A phenylalanine flanked by tyrosines was the most distinctive residue of the site on the target, an ATP-binding protein from the Bacteroidota/Chlorobiota group. Against this site lay a helical minibinder of 66 residues. Every structure and binding effect described here was predicted by computation, and none was measured.

Target sequence: MANQQTYKSTLTIPSQTERLNDVREFVSELARTHGFIEDDINKITIAVDEACTNIIKHGYAYAPDKNITIDIVRKGNDFEIIISDNGKQFDANAIQSPDMKDYFAHYRRGGLGVYLMKRIMDKVEFNLHSDKNVLRMIKTLH

Starting binder: MTIKEKLEKIMEETRKATTRKELRDLFDNFLVVLAEYIKFMDNGALDGLIPETIEVLKDKYDELYQ

Modelled complex:
Amino acid sequence: MANQQTYKSTLTIPSQTERLNDVREFVSELARTHGFIEDDINKITIAVDEACTNIIKHGYAYAPDKNITIDIVRKGNDFEIIISDNGKQFDANAIQSPDMKDYFAHYRRGGLGVYLMKRIMDKVEFNLHSDKNVLRMIKTLH
Amino acid sequence: MTIKEKLEKIMEETRKATTRKELRDLFDNFLVVLAEYIKFMDNGALDGLIPETIEVLKDKYDELYQ
């Protein structure tokens, strides 16, 4: 039986929107290495970008001297993204599917970040600790 | 597939959809494609196609939810 290797890579950035390109490059290169096709890589980067934008905007209220840590754990076919911050906690588990009637009446181009994460990724978990928020997302390669 | 092609496919399949579940899935796919457009392309090239796709989805919603 071959040993199943686990590969972990970590990036920490300051809470600044101009650093989101570094996050996209980090995640996309690892997703490509894992074997995802470009369309899925693009979707994965959307999910990560929405997560980091939520942390910068809502968690840290644009404070630029805070940290966001992104861990990528690759084991078997699973591509796991773990995003950690120490910002203000919010109940992201209460986010509901957008109501179609309301969307058609009040169309807007953004503001669906957590829902998009849940649509793109196979698993999305928000864990709120006393001094730390941890978002865990998994997409499985098929 | 390009983003334009994804939107055109969503419209085509929406016009053929017969169930509320099919429409929900197409709407959800549209939201992902819209996010992709905003993130990677948002240069105005598809600004007309986005409202058109929304209208096709809305018309099907009105049909299936009446």

The binder's second helix ran across the site, from target M100, Y103 and F104, past Y115 and R119, to I46 and its polar neighbours. Its fourth helix gathered around target F104. Each trial made a few replacements in the best design so far, called the reference, and was compared with it.

The first trial changed the binder from D to N at position 28, E to M at position 36 and D to S at position 47. On the target side, D28 had hydrogen-bonded to Y115 and touched R119, E36 had rested on I46 near the like-charged D39, and D47 had formed a salt bridge with R109. The variant was predicted to bind far more loosely than the reference. No reliable placement emerged for it. Losing the aspartates' charge may have outweighed any relief of repulsion, but the replacements were not separated.

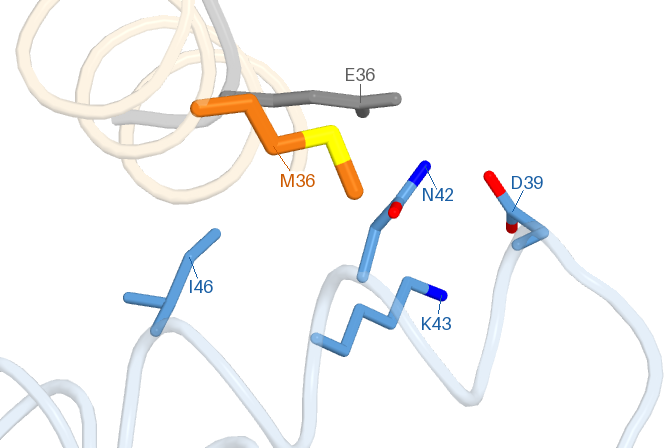
E to M at position 36, with the old side chain gray, the new one orange, and target D39, N42, K43 and I46 blue. These views use one predicted model apiece and draw its polar contacts as dashes; the text follows the consensus of the predictions, so the two can differ.

The second trial combined F to I at position 27 with F to Y at position 40. Binder F27 had nestled among target M100, Y103 and F104, and F40 against target N42 and I46. Applied to the reference, the pair strongly disfavored predicted binding. The complex could not be modelled with confidence; perhaps isoleucine filled the aromatic cluster poorly, or the added hydroxyl was unwelcome.

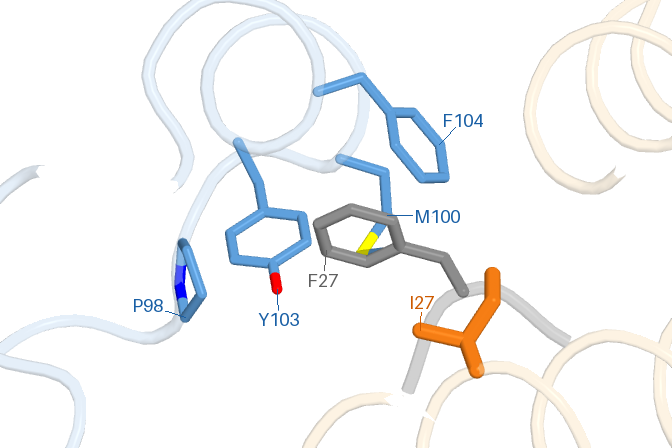
F to I at position 27, beside target P98, M100, Y103 and F104.

The third trial brought K to E at position 16, a first-helix position with no lasting target contact, and L to K at position 34, where leucine had grazed target Y103, Y107 and R109. The model expected binding to rise, and both replacements entered the reference. K34 now hydrogen-bonded to target Y103. Elsewhere, binder K39 gained a salt bridge with target E50 and no longer lay close to target R24, while binder N29 lost its hydrogen bond to R119. Lysine's long arm and polar tip plausibly suited the tyrosine, although its contribution was not isolated.

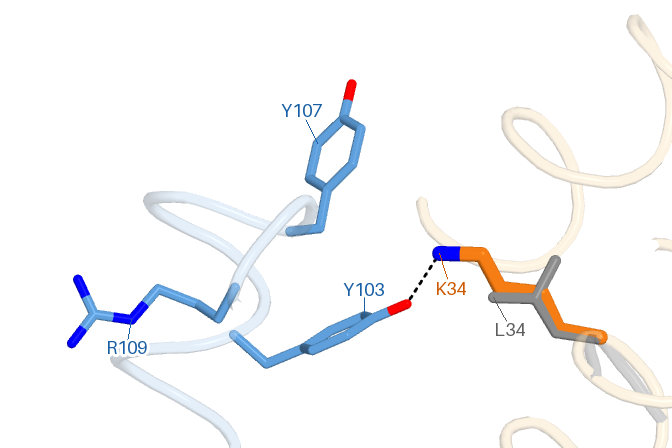
L to K at position 34, beside target Y103, Y107 and R109.

In the fourth trial, F to E at position 27 accompanied K to Y at position 58 and Y to F at position 61. All three original residues had touched target F104, with binder Y61 also meeting M100 and K101. Together the replacements greatly weakened the computed interaction. No dependable structure resulted, but a carboxylate among nonpolar side chains was a likely liability, since burying a charge strips it of water.

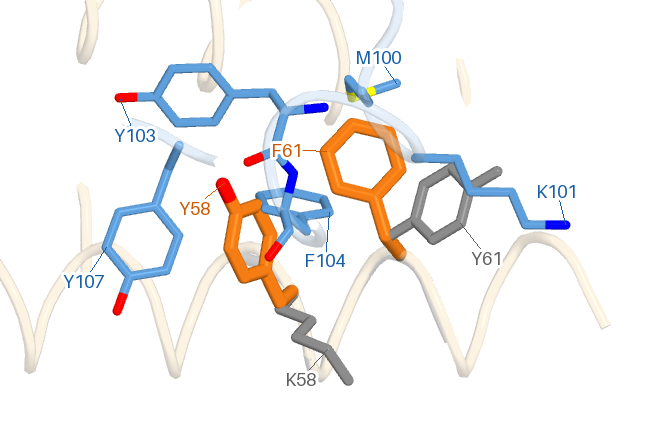
K to Y at position 58 and Y to F at position 61, overlaid on the earlier pose beside target M100, K101, Y103, F104 and Y107.

The fifth trial paired K to L at position 39 with E to A at position 55. Binder K39 had lain along target I46, D49 and E50, forming a salt bridge with the last, whereas E55 had no regular partner on the target. With these replacements the binder was predicted to bind better, and both were carried forward. L39 contacted target R24, T45, I46 and D49, while target R119 gained a salt bridge from binder D28 and recovered its hydrogen bond with N29. Nonpolar packing around I46 may have been worth more than the lysine's ion pair.

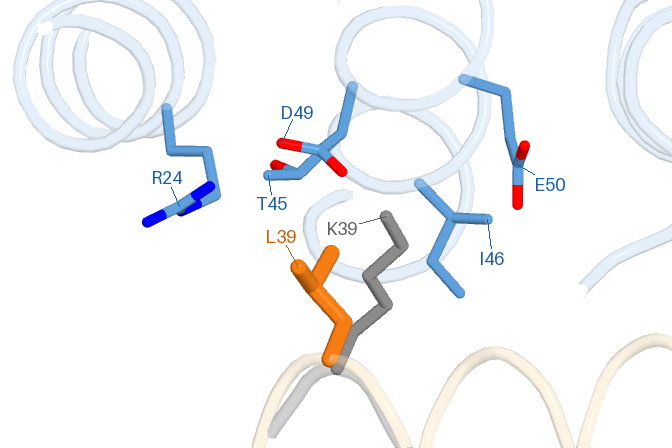
K to L at position 39, beside target R24, T45, I46, D49 and E50.

The sixth trial tested F to R at position 27 and Y to F at position 61, altering two rings that had both met target M100 and F104. The predicted advantage went to the reference by a wide margin. The variant found no convincing position on the target. Charge of either sign seemed ill suited to position 27, although both charged variants also lacked the Y61 hydroxyl.

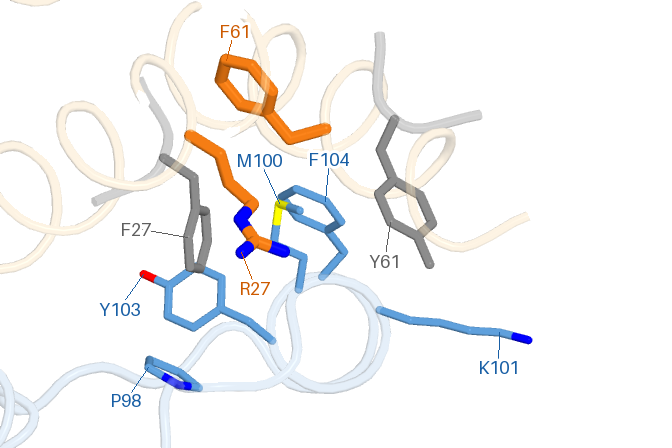
F to R at position 27 and Y to F at position 61, overlaid on the earlier pose beside target P98, M100, K101, Y103 and F104.

The seventh trial introduced I to A at position 3, E to K at position 13 and L to G at position 46, all without sustained target contact in the first and third helices. The prediction was for tighter binding, and this variant became the reference. The new residues also stayed off the target, while binder N29 lost its hydrogen bond to R119 and L39 its contact with T45. The contacts did not explain the gain.

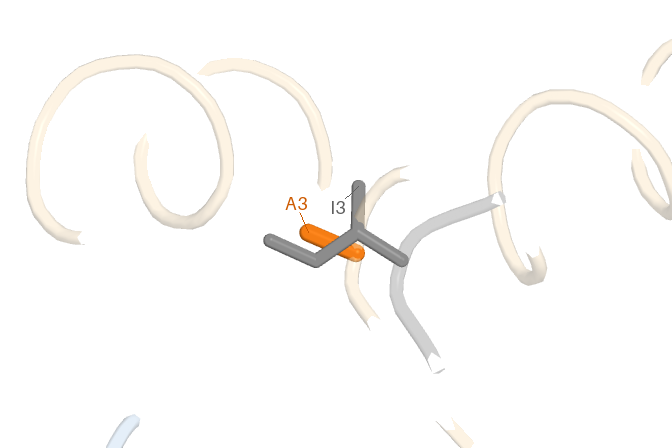
I to A at position 3, with no target residue close enough to draw.

The eighth trial made D to E at position 25 and V to T at position 33, in the second helix but outside its persistent contacts. Applied to the reference, they were computed to be neutral and were not kept. E25 only brushed target R119, T33 engaged nothing on the target, and binder V32 lost contact with I120. Modest changes at the margin were apparently tolerated.

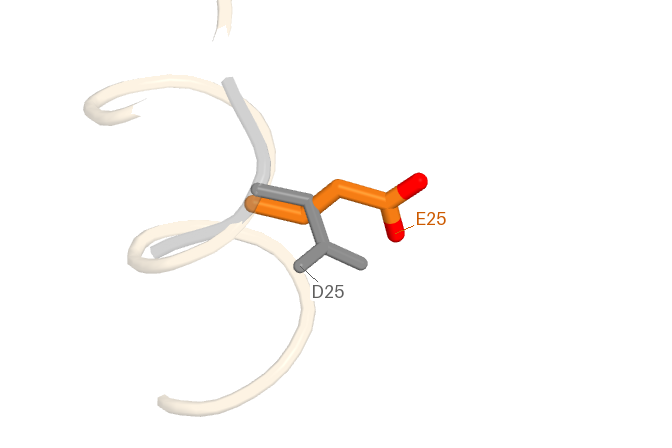
D to E at position 25, with no target residue within drawing range.

The ninth trial joined M to Q at position 11 to P to L at position 51; neither old residue had consistently reached the target. Binding was expected to hold, and the reference stood. L51, in the fourth helix, met target Y107, and binder K34, I38 and D47 gained contacts with target R109. These additions at the edge of the site seemed to bring little net benefit.

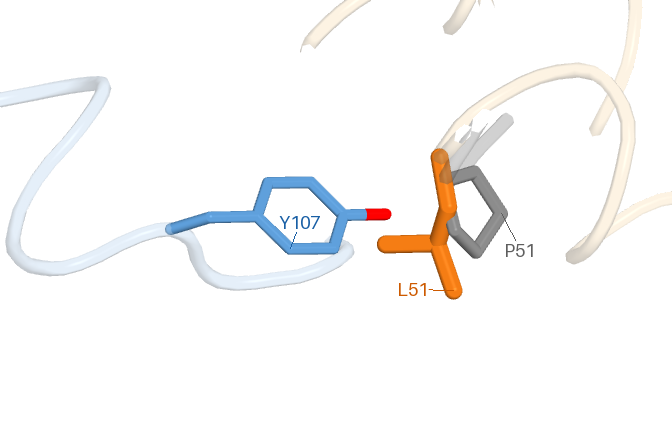
P to L at position 51, beside target Y107.

The tenth trial comprised M to E at position 41, in a loop, and G to L at position 46, both outside the interface. In the model they left the interaction as it was, and neither was retained. No new contacts appeared. Restoring leucine without evident cost suggested that glycine had not been essential to the seventh trial's gain.

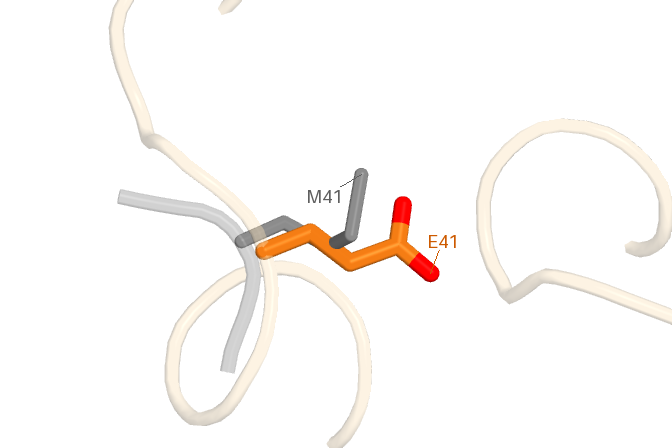
M to E at position 41, with no target residue near enough to show.

The eleventh trial grouped D to E at position 25, P to L at position 51 and Q to S at position 66, the binder's last residue. None had held a stable target contact. So altered, the binder was predicted to bind about equally well, and the reference remained. L51 again reached target Y107, and binder I38 and D47 again engaged R109, which pointed to the shared leucine as the source of those contacts.

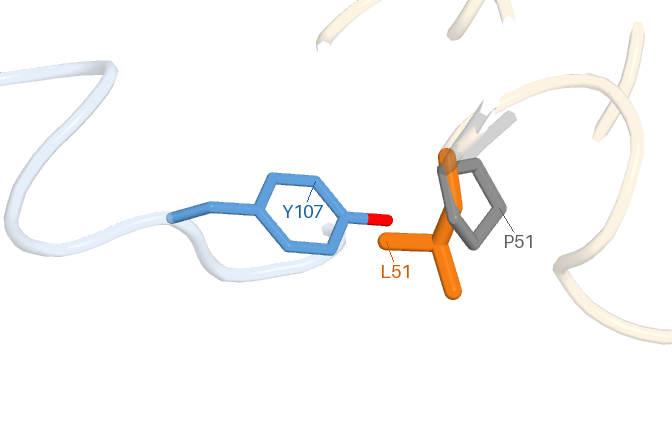
P to L at position 51, shown with target Y107.

The twelfth trial applied only D to E at position 25 and Q to S at position 66 to those same peripheral positions. The computed comparison was a tie, so neither was adopted. E25 skimmed target R119 and S66 made no lasting contact. Set beside the previous trial, this implied that L51 had added contacts without adding predicted affinity.

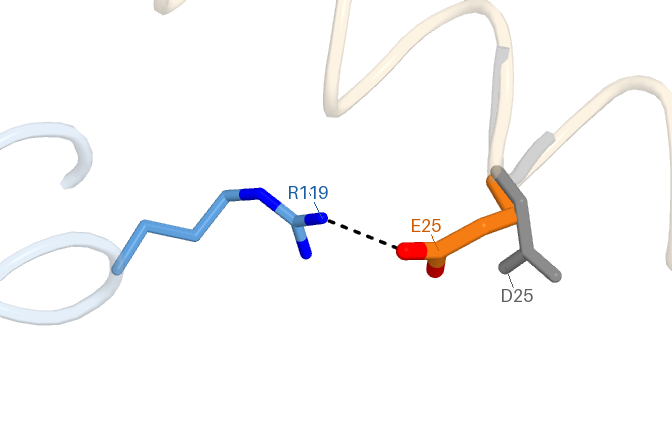
D to E at position 25, beside target R119.

The thirteenth trial coupled G to L at position 46 with L to I at position 49, where neither residue had engaged the target. Predicted binding was on par with the reference, which was kept. Both new side chains stayed clear of the target, and binder F40 lost its contact with I46, apparently at little cost.

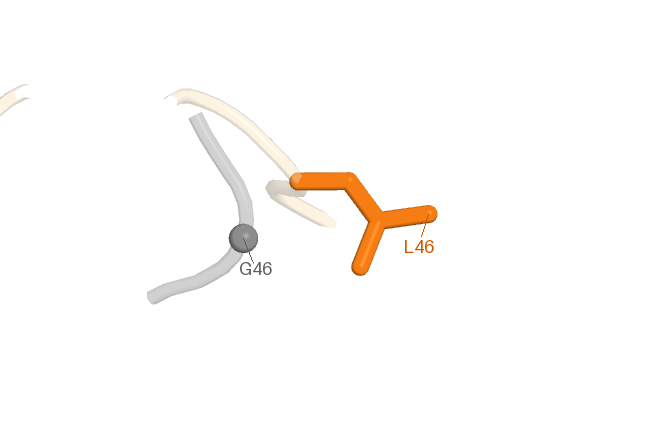
G to L at position 46, with no target residue close enough to appear.

The fourteenth trial substituted L to V at position 31 and V to D at position 32. Binder L31 had sat among target P98, Y103, L112 and Y115, and V32 against target K43 and I120. Applied to the reference, the pair heavily disfavored modelled binding. No trustworthy arrangement was obtained. Valine may have been too short for the hydrophobic hollow, and aspartate too polar for I120.

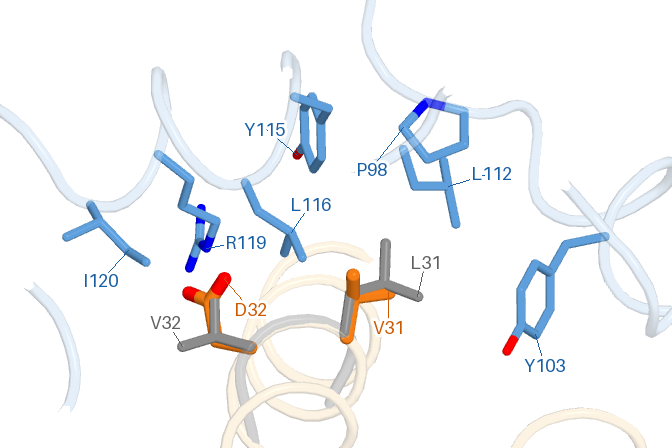
L to V at position 31 and V to D at position 32, overlaid on the earlier pose beside target P98, Y103, L112, Y115, L116, R119 and I120.

The fifteenth trial involved F to M at position 30, L to Y at position 31 and L to M at position 39. The old residues had touched, respectively, target Y103, the hollow containing L112, and the patch around I46. The model expected binding to fall sharply. Both methionines preserved their predecessors' contacts, but Y31 no longer met target L112, and binder V32 shifted from I120 to L116. A bulky ring that fitted the hollow poorly was therefore a plausible cause.

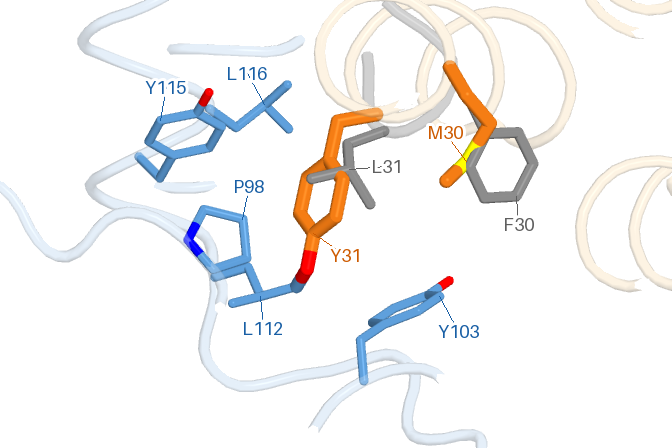
L to Y at position 31 and F to M at position 30, beside target P98, Y103, L112, Y115 and L116.

The sixteenth trial combined F to A at position 27, N to T at position 29 and L to Y at position 57. On the target, F27 had contacted P98, M100, Y103 and F104, N29 had just reached R119, and L57 had leaned on F104. The set greatly weakened the predicted interaction. A27 kept only M100 and F104, and T29 lost touch with the target. Y57 met target F104 and A105 and hydrogen-bonded to the backbone of K101, which presumably could not repay the missing ring. Every variant lacking F27 had fared badly, though always alongside other replacements.

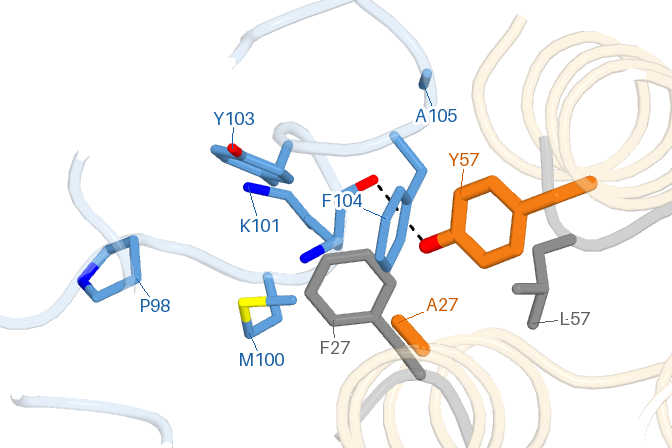
F to A at position 27 and L to Y at position 57, beside target P98, M100, K101, Y103, F104 and A105.

The seventeenth trial made R to L at position 24 and K to V at position 58. Binder R24 had hydrogen-bonded to the backbone of target P98 and lain against M100, while K58 had rested on target F104. With these replacements the binder was predicted to bind far worse. Both new residues kept the nonpolar contacts, but the hydrogen bond vanished, and binder D28 and V32 lost packing contacts. Arginine may have anchored this end of the second helix, although the valine could also have contributed.

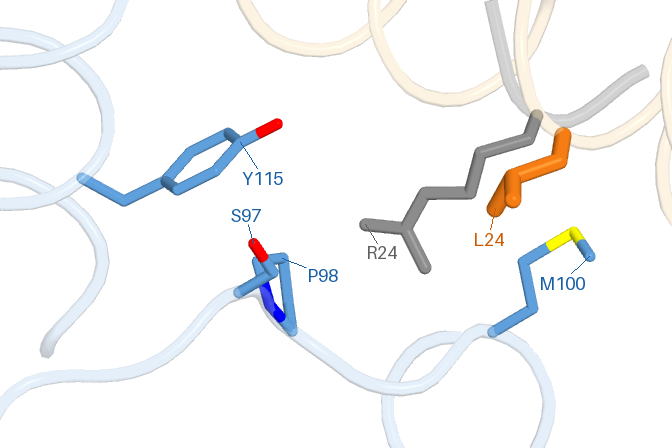
R to L at position 24, beside target S97, P98, M100 and Y115.

The best design was thus the one from the seventh trial, predicted to bind far better than the start. It carried A3, K13, E16, K34, L39, G46 and A55, of which only K34 and L39 steadily touched the target.

Final binder: MTAKEKLEKIMEKTREATTRKELRDLFDNFLVVKAEYILFMDNGAGDGLIPETIAVLKDKYDELYQ

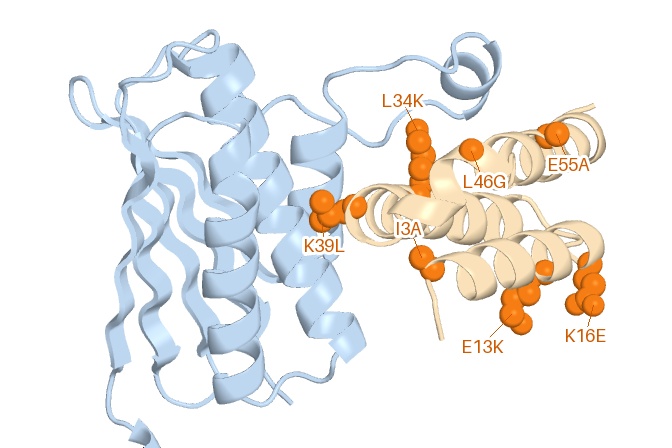
The final complex, with the target pale blue, the binder pale orange and the side chains that differ from the start as orange spheres.

Overall, the predictions favored a closely fitted nonpolar core: phenylalanine at binder position 27 against target M100, Y103 and F104, leucine at 31 reaching target L112, and a small hydrophobic residue at 32 beside target I120. Binder I54, L57, K58 and Y61 enclosed target F104. Around this core, the favored designs had arginine at 24 for the backbone of target P98, aspartate at 28 for target Y115 and R119, lysine at 34 for target Y103, and leucine at 39 over target I46. Because replacements came in groups, each preference remained an inference. The predictions argued against charged or smaller residues at 27, a shorter or bulkier one at 31, an acid at 32, and removing the charged groups at 24 and 28. Extra contacts with target Y107 and R109 earned no predicted benefit.